# Supplementary note: a nanobody interface on a DUF2267 domain-containing protein

## The target and its site

The target is a DUF2267 domain-containing protein from a Planctomycetaceae bacterium; DUF marks a domain of unknown function. The binder is a nanobody, a single antibody domain that makes contact through three loops (CDR1 to CDR3) and some framework residues. Both chains are numbered sequentially as shown.

Target sequence: MKATEIHERFAKAVGILVEEPGGIKDRLMIAFISQLSEIPVPVDLPEPFAAEFDSISFEIDSDGRRGDEGTVSKELKNISTDEASRIARRIYGLFLAMNNLQEFAVCT

Starting nanobody: QVQLQESGGGLVQPGGSLRLSCAASGTTVSKTTMGWYRQAPGKERELVASIDKDGYTHYAESVEGRFTISRDNVKNTLYLQMNSLKPEDTAMYYCRDFNSLSWGQGTQVTVSS

This is the structural model for those sequences.
């Protein structure tokens, strides 16, 4: 998967985290399942960004990156809203870091 | 332009069943994550159920075991089967396409004794 596609998926995930109604756990689940779960592991990002994405993915989907109901949905039900917020901030932080790798995305 | 049209709402007694439909155009329901939200009077809109392109589903705790999200790829239509309905399920139900971030106009479900 090309880095530009990975970046676009992160942009959409952040959009969901910001714009969707409902609690942070539901927004995080939707953002991950709809946008991030299809990103291959190992992710084609420079270190340390690849390690951060793999860590985020493991917290949401500890059985691997399947994005299925039995894994992601259940794990998110078992964490606190504070934990979900921290994961969402890490997704946002990684998105910002990816913007720095794509220097010219800052133009607009 | 994505358009989503909900139908199948109505008045039903507690313990009853309804099936909601969301006819989609401008998007392919089998290629995107779709969902159902609801909004009860005086409450925020909340996620009820979602289905991803691979068929994996998620449900809100309050409806799990009673509601089933599904789709018909030939008719390009999303469904929500609602069983064992309770008065707290009374709400306007909305279809959502998470790729285009489009909403339907909603269909009213009223569960009353």
């Amino acid at each position: 998967m090309k880095a530009t596609e990975i970046h676009e998926r992160f942009a959409k995930a952040v959009g969901i985290l910001v714009e969707e109604p409902g609690g942070i756990k539901d927004r995080l689940m939707i953002a991950f399942i709809s946008q991030l779960s299809e990103i291959p592991v190992p992710v084609d990002l420079p270190e340390p960004f690849a390690a951060e994405f793999d860590s985020i993915s493991f917290e949401i989907d500890s059985d691997g990156r399947r994005g299925d109901e039995g894994t992601v949905s259940k794990e998110l039900k078992n964490i606190s809203t504070d934990e979900a917020s921290r994961i969402a901030r890490r997704i946002y932080g990684l998105f910002l870091a990816m913007n720095n790798l794509q220097e010219f995305a800052v133009c607009t | 332009q994505v358009q989503l049209q909900e139908s199948g709402g109505g008045l039903v007694q507690p313990g009853g069943s309804l099936r909601l439909s969301c006819a989609a155009s401008g998007t392919t329901v089998s290629k995107t994550t779709m969902g159902w939200y609801r909004q009860a009077p005086g409450k925020e809109r909340e996620l009820v159920a979602s289905i991803d392109k691979d068929g994996y589903t998620h449900y809100a705790e309050s409806v799990e075991g009673r509601f089933t999200i599904s789709r018909d790829n030939v008719k390009n239509t999303l469904y929500l089967q609602m069983n064992s309905l309770k008065p707290e399920d009374t709400a306007m139900y909305y279809c959502r396409d998470f790729n285009s971030l489009s909403w339907g106009q909603g269909t009213q479900v009223t569960v009353s004794s």

The site is mostly helical. Target residues Met29, Ile30 and Ile33 give it a hydrophobic strip, with acidic side chains around it, among them Glu20, Asp26, Glu38 and Asp68; Lys77 is a basic exception. In the starting design, binder Arg96 forms a salt bridge with target Glu20, Lys53 with Glu38, and Glu64 with Lys77. Framework residues Tyr37, Arg45 and Trp103 rest against target Pro21.

Structures and outcomes alike are computed: no measured affinity supports any of them. Each step below mutates the working design, the best one so far.

## CDR3 and the outer part of CDR2

Step 1 is R96A + L101W. Computed for this pair: much weaker binding to the target, so the working design is unchanged. Both positions are in CDR3. Arg96 pairs with target Glu20, while Leu101 makes only slight contact with Ile16 and Glu20. The mutant's placement is too uncertain to give new contacts. Alanine has no charge to offer Glu20, a likely part of the loss, though the tryptophan's share is unknown.

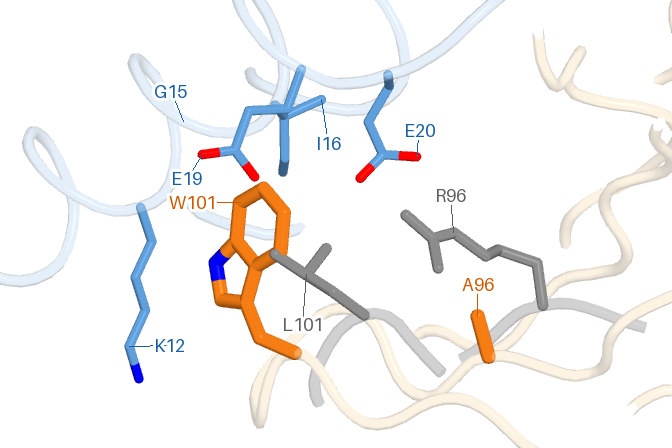
Close-up of R96A + L101W near target Ile16, Glu19 and Glu20, with the old side chains in gray, the new ones in orange and the target's residues in blue. Each close-up shows one of several predicted models, with close polar atoms joined by dashes; the text follows the consensus of the predictions, so the two can differ.

Step 2 is Y56L + F98L. Should it be adopted, the target is expected to be held far more weakly, and the mutations are dropped. Tyr56 in CDR2 lies against target Asp68; Phe98 in CDR3 covers Glu20 and Ile30. No reliable pose shows what the leucines do. Leucine is hydrophobic but not aromatic, so the loss of two rings may matter.

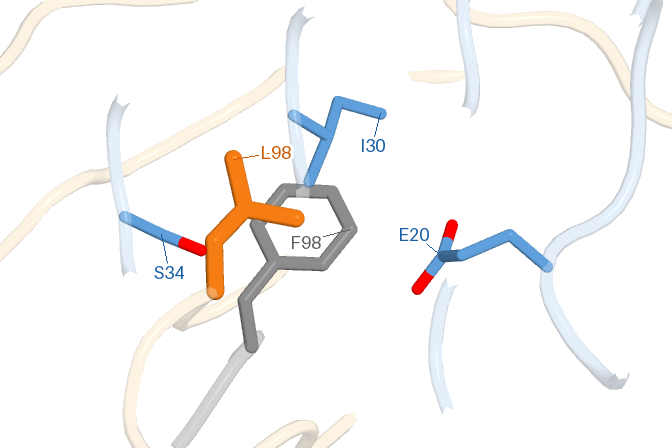
Close-up of F98L beside target Glu20, Ile30 and Ser34.

Step 3 is Y59L + R96Y. In the event of this change, affinity for the target will probably decrease sharply; the working design stands. Tyr59, in CDR2, has no steady contact with the target, whereas Arg96 has its salt bridge with Glu20. The mutant complex is not confidently modelled. Tyrosine is neutral, so it cannot replace that charge pairing, which plausibly contributes to the result.

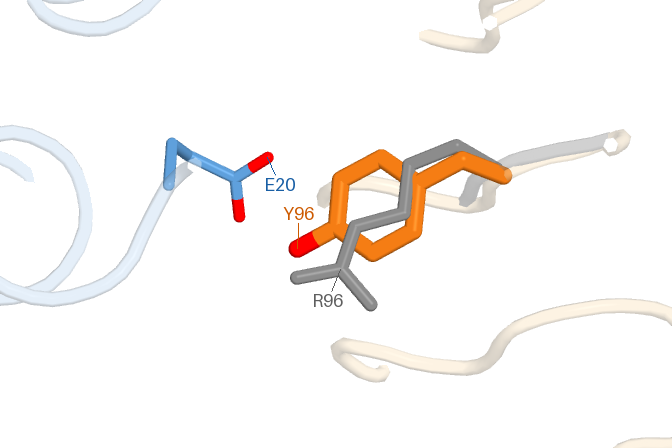
Close-up of R96Y at target Glu20, with the variant laid onto the earlier design's pose.

Step 4 is H58D + F98N. Computed for this pair: much weaker binding to the target, and neither mutation is kept. His58 in CDR2 touches target Met29 and hydrogen-bonds to Ser73; Phe98 covers Glu20 and Ile30. The new contacts cannot be read with confidence. The mutations put a negative charge near Met29 and a polar side chain near Ile30, both likely poor matches for hydrophobic neighbors.

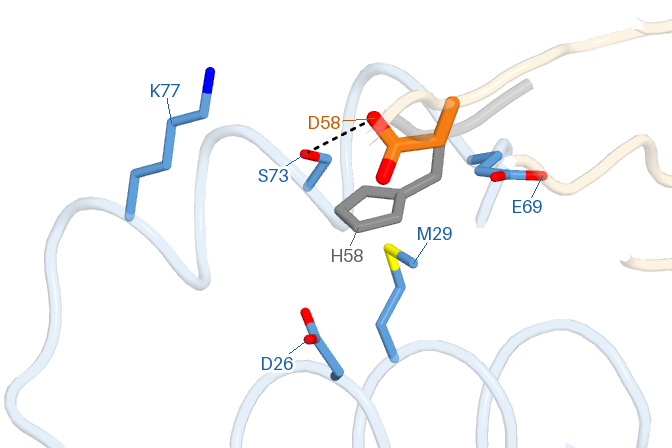
Close-up of H58D among target Asp26, Met29 and Ser73.

Step 5 is Y56R + F98H. Should it be adopted, the target is expected to be held more weakly, so the working design remains. Tyr56 starts against target Asp68 and Phe98 against Glu20 and Ile30, but the mutant's own contacts are unresolved. Histidine keeps an aromatic ring yet is more polar than phenylalanine, which may suit Ile30 less well. Any attraction between Arg56 and Asp68 is not enough to offset the predicted loss.

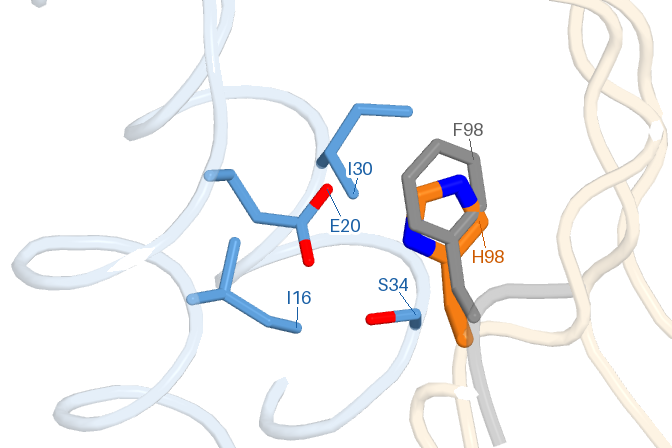
Close-up of F98H near target Ile16, Glu20 and Ile30.

## The center: CDR1 position 33 and CDR2 position 52

Step 6 is T33Y + D52T. In the event of this change, affinity for the target will probably increase by a large margin, and both mutations enter the working design. Thr33 in CDR1 touched only target Ser34; Tyr33 covers Ile30, Ile33 and Ser34. In CDR2, Asp52 lay against Ile33; Thr52 keeps that contact and adds packing and a hydrogen bond to Glu69. A larger aromatic side chain and the removal of a negative charge near Glu69 probably both help, but their shares cannot be separated. Tyr37 now also packs against Glu20, while binder Asp54 sits close to the like-charged Glu69.

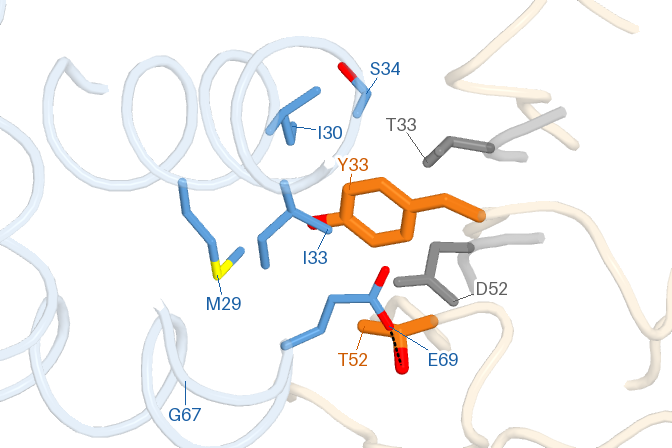
Close-up of T33Y + D52T around target Ile30, Ile33, Ser34 and Glu69.

Step 7 is T52N + H58N. Computed for this pair: weaker binding to the target; the working design is retained. Asn52 still touches target Glu69 but loses both the hydrogen bond and the contact with Ile33. Asn58 keeps the contact with Met29 that His58 had. The visible losses are therefore at position 52, where asparagine, lacking threonine's methyl group, may serve Ile33 less well.

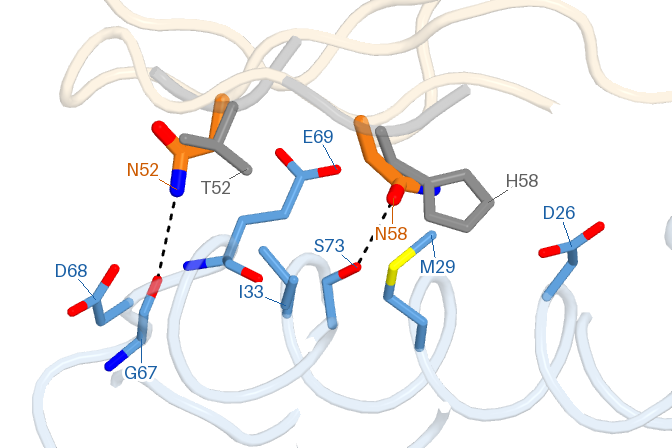
Close-up of T52N + H58N near target Met29, Ile33 and Glu69.

Step 8 is Y33W + T52V. Should it be adopted, the target is expected to be held far more weakly, and the pair is set aside. Tyr33 covers target Ile30, Ile33 and Ser34, while Thr52 serves both Ile33 and Glu69. The mutant has no dependable pose. Valine resembles threonine in size but has no hydroxyl, so its side chain cannot hydrogen-bond to Glu69; the effect of the bulkier tryptophan remains unclear.

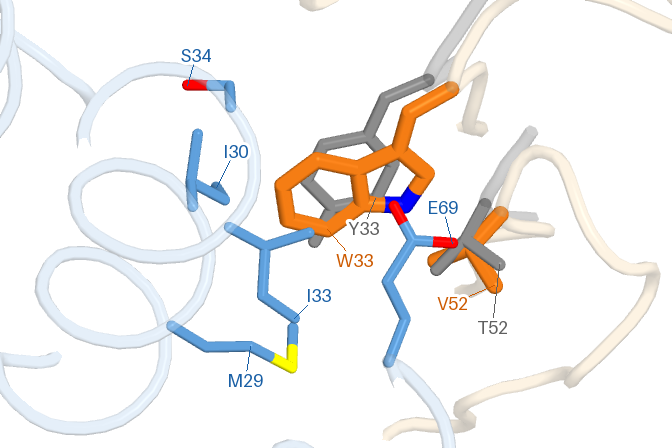
Close-up of Y33W + T52V near target Ile30, Ile33 and Glu69.

Step 9 is Y33F + H58Y. In the event of this change, affinity for the target will probably decrease, and the working design carries on. Phe33 touches the same target residues as Tyr33: Ile30, Ile33 and Ser34. Tyr58 keeps Met29 and even gains a hydrogen bond to Asp26. The contacts do not explain the decline; the lost hydroxyl at position 33 is one possible factor.

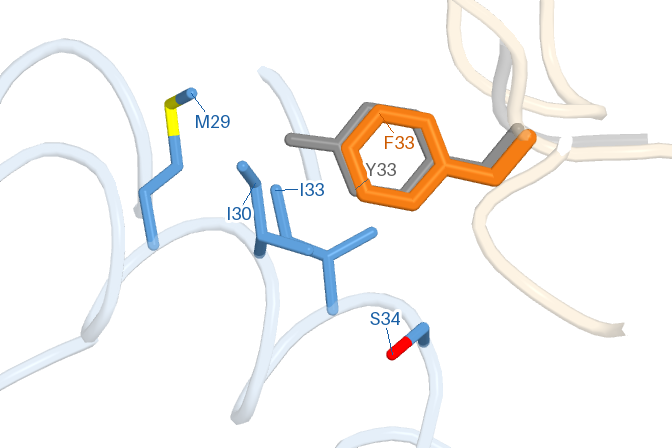
Close-up of Y33F over target Ile30, Ile33 and Ser34.

Step 10 is Y33Q + T52W. Computed for this pair: much weaker binding to the target, so neither mutation is carried forward. Gln33 only grazes target Ile33 and Ser34 and loses Ile30. Trp52 reaches Met29, Ile33 and Glu69 but gives up the hydrogen bond to Glu69. Polar, non-aromatic glutamine is probably a poor cover for the isoleucines, and the extra packing by tryptophan does not compensate.

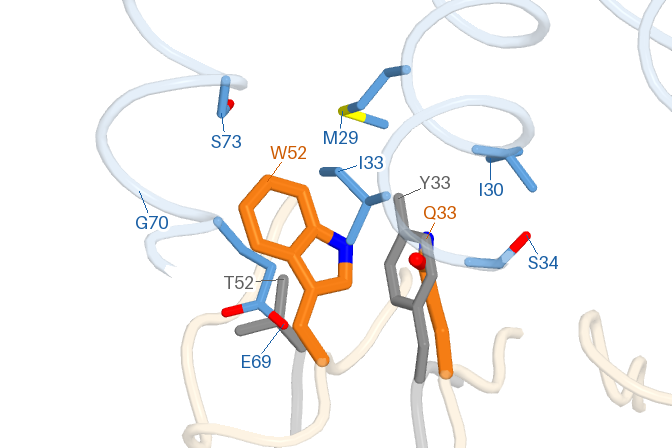
Close-up of Y33Q + T52W among target Met29, Ile33 and Glu69.

## The charged flanks: CDR2 position 54 and CDR3 position 101

Step 11 is D54H + L101R. Should it be adopted, the target is expected to be held more tightly, and both mutations join the working design. Asp54 sat near target Glu69, like charge beside like; His54 packs against Glu69 and hydrogen-bonds to it. Leu101 touched Ile16, whereas Arg101 forms a salt bridge with Glu19. Both changes improve the charge match with an acidic surface, the likely reason for the gain, though neither was tested alone.

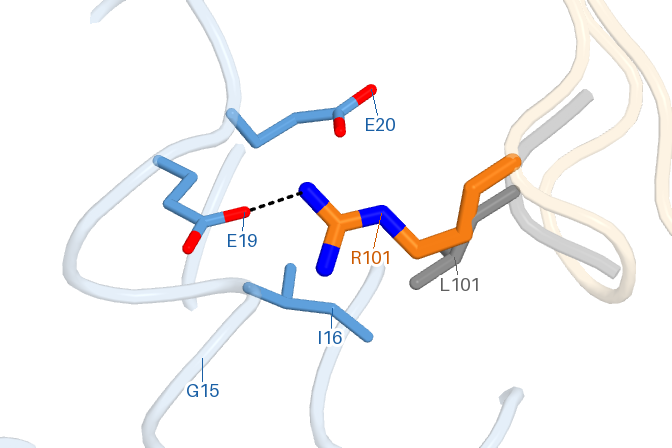
Close-up of L101R near target Ile16, Glu19 and Glu20.

Step 12 is Y59S + F98S. In the event of this change, affinity for the target will probably decrease sharply; the working design keeps its tyrosine and phenylalanine. Tyr59 hydrogen-bonds to target Lys77 through its backbone, and Phe98 packs on Ile30. The model gives no trustworthy view of the serines. Small, polar Ser98 can offer Ile30 little hydrophobic cover, a probable part of the loss.

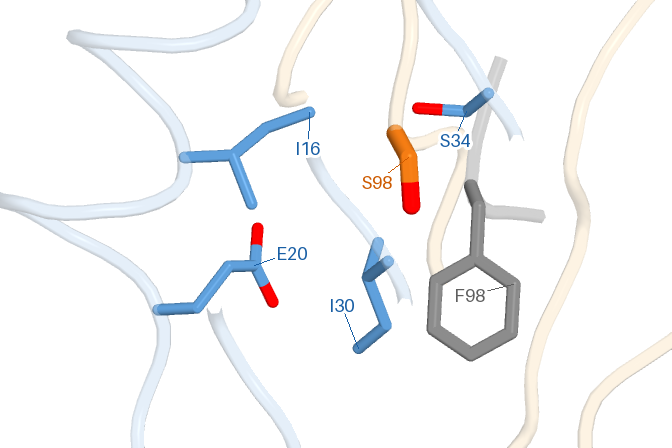
Close-up of F98S beside target Glu20, Ile30 and Ser34.

Step 13 is Y33A + R101K. Computed for this pair: much weaker binding to the target, and the working design is unchanged. Ala33 still meets target Ile33 and Ser34 but loses Ile30, while Lys101 preserves the salt bridge with Glu19. Elsewhere, His54 stops packing on Glu69 and His58 on Lys77, despite new contacts from Lys53 to Glu38 and Asn99 to Gln35. The small alanine side chain is the likelier weakness, since the charge pairing at 101 survives.

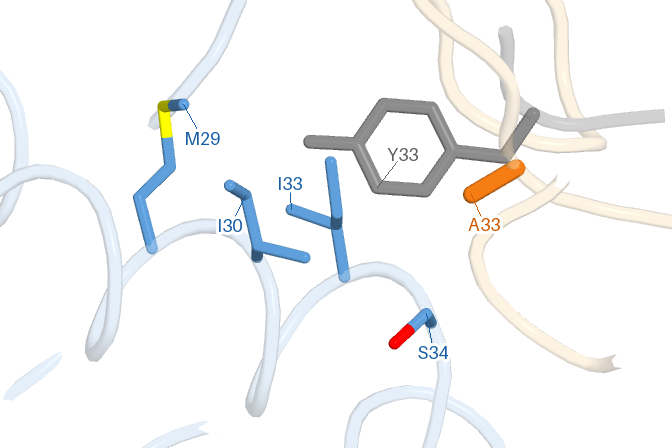
Close-up of Y33A near target Ile30, Ile33 and Ser34.

## The center again, with its charged neighbors

Step 14 is Y33D + K53F. Should it be adopted, the target is expected to be held far more weakly, so the pair is discarded. Tyr33 covers target Ile30, Ile33 and Ser34, and Lys53 in CDR2 pairs with Glu38. The mutant pose is too doubtful to interpret. Asp33 would place a charge among hydrophobic residues, and Phe53 cannot form a salt bridge; either could contribute.

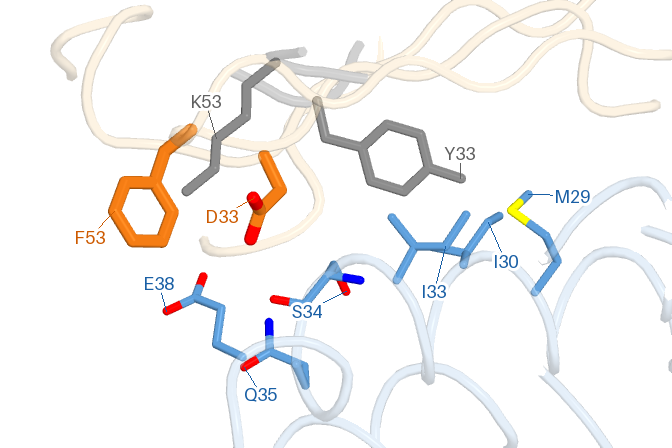
Close-up of Y33D + K53F near target Ile30, Ile33 and Glu38.

Step 15 is T52P + R96K. In the event of this change, affinity for the target will probably decrease sharply, and the working design stays in place. Pro52 makes only slight contact with target Ile33 and none with Glu69. Lys96 maintains the salt bridge with Glu20. His54 also loses its contacts with Glu69, and Tyr37 its packing on Glu20. Proline's side chain cannot hydrogen-bond, which probably contributes.

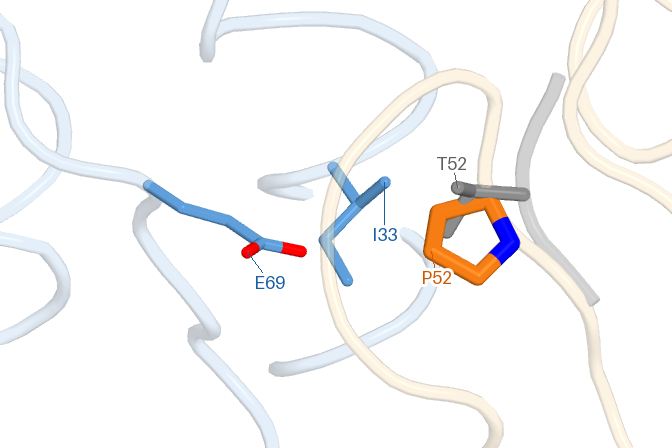
Close-up of T52P at target Ile33 and Glu69.

Step 16 is T52S + K53R. Computed for this pair: weaker binding to the target, so Thr52 and Lys53 stay. Ser52 still packs on target Glu69 but loses the hydrogen bond and Ile33, and His58 no longer packs on Lys77. Arg53 keeps the salt bridge with Glu38. Serine has a hydroxyl but lacks threonine's methyl group, which may explain the missing contact with Ile33.

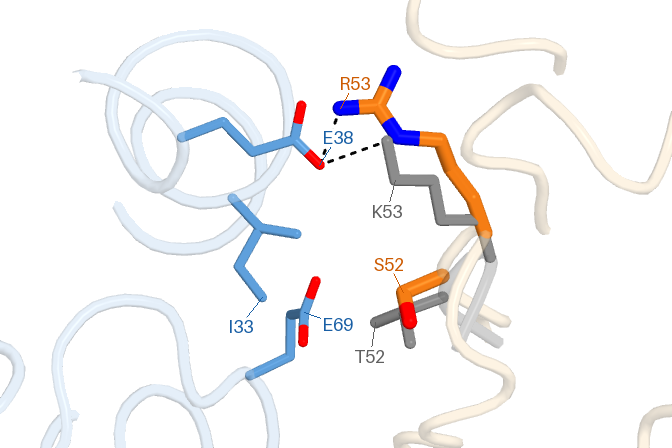
Close-up of T52S + K53R near target Ile33, Glu38 and Glu69.

## The resulting design

The best design overall is the one reached at step 11, carrying T33Y + D52T + D54H + L101R. It is predicted to bind far more tightly than the starting nanobody, with moderate confidence in the modelled interface.

Final nanobody: QVQLQESGGGLVQPGGSLRLSCAASGTTVSKTYMGWYRQAPGKERELVASITKHGYTHYAESVEGRFTISRDNVKNTLYLQMNSLKPEDTAMYYCRDFNSRSWGQGTQVTVSS

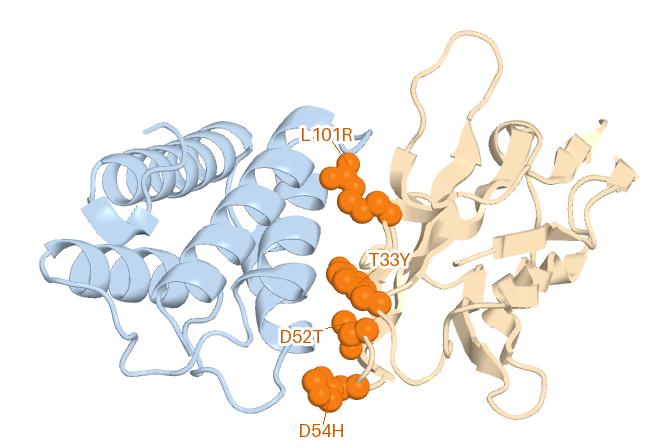
The whole final complex, with the target in pale blue, the binder in pale orange and the side chains that differ from the start as orange spheres.

## What this target wants from a binder

The predictions favor a tyrosine at binder position 33, over target Ile30, Ile33 and Ser34. Tryptophan, phenylalanine, glutamine, alanine and aspartate all fare worse there, though each arrived with a second mutation. Position 52 favors threonine, small enough to fit and able to serve both Ile33 and Glu69; asparagine, serine, valine, proline and tryptophan all accompany predicted losses.

Around this center, the acidic target favors basic or neutral partners: Arg96 for Glu20, Lys53 for Glu38, Arg101 for Glu19 and His54 for Glu69. Lysine at 96 or 101 and arginine at 53 keep their salt bridges, so the declines in those steps need not come from them. Phenylalanine is favored at 98, near Ile30, over leucine, asparagine, histidine and serine.

The main things to avoid are negative charge facing Glu69 or the hydrophobic strip, and small or polar replacements at 33 and 98. Because every step paired two mutations, these remain predicted preferences, not isolated effects.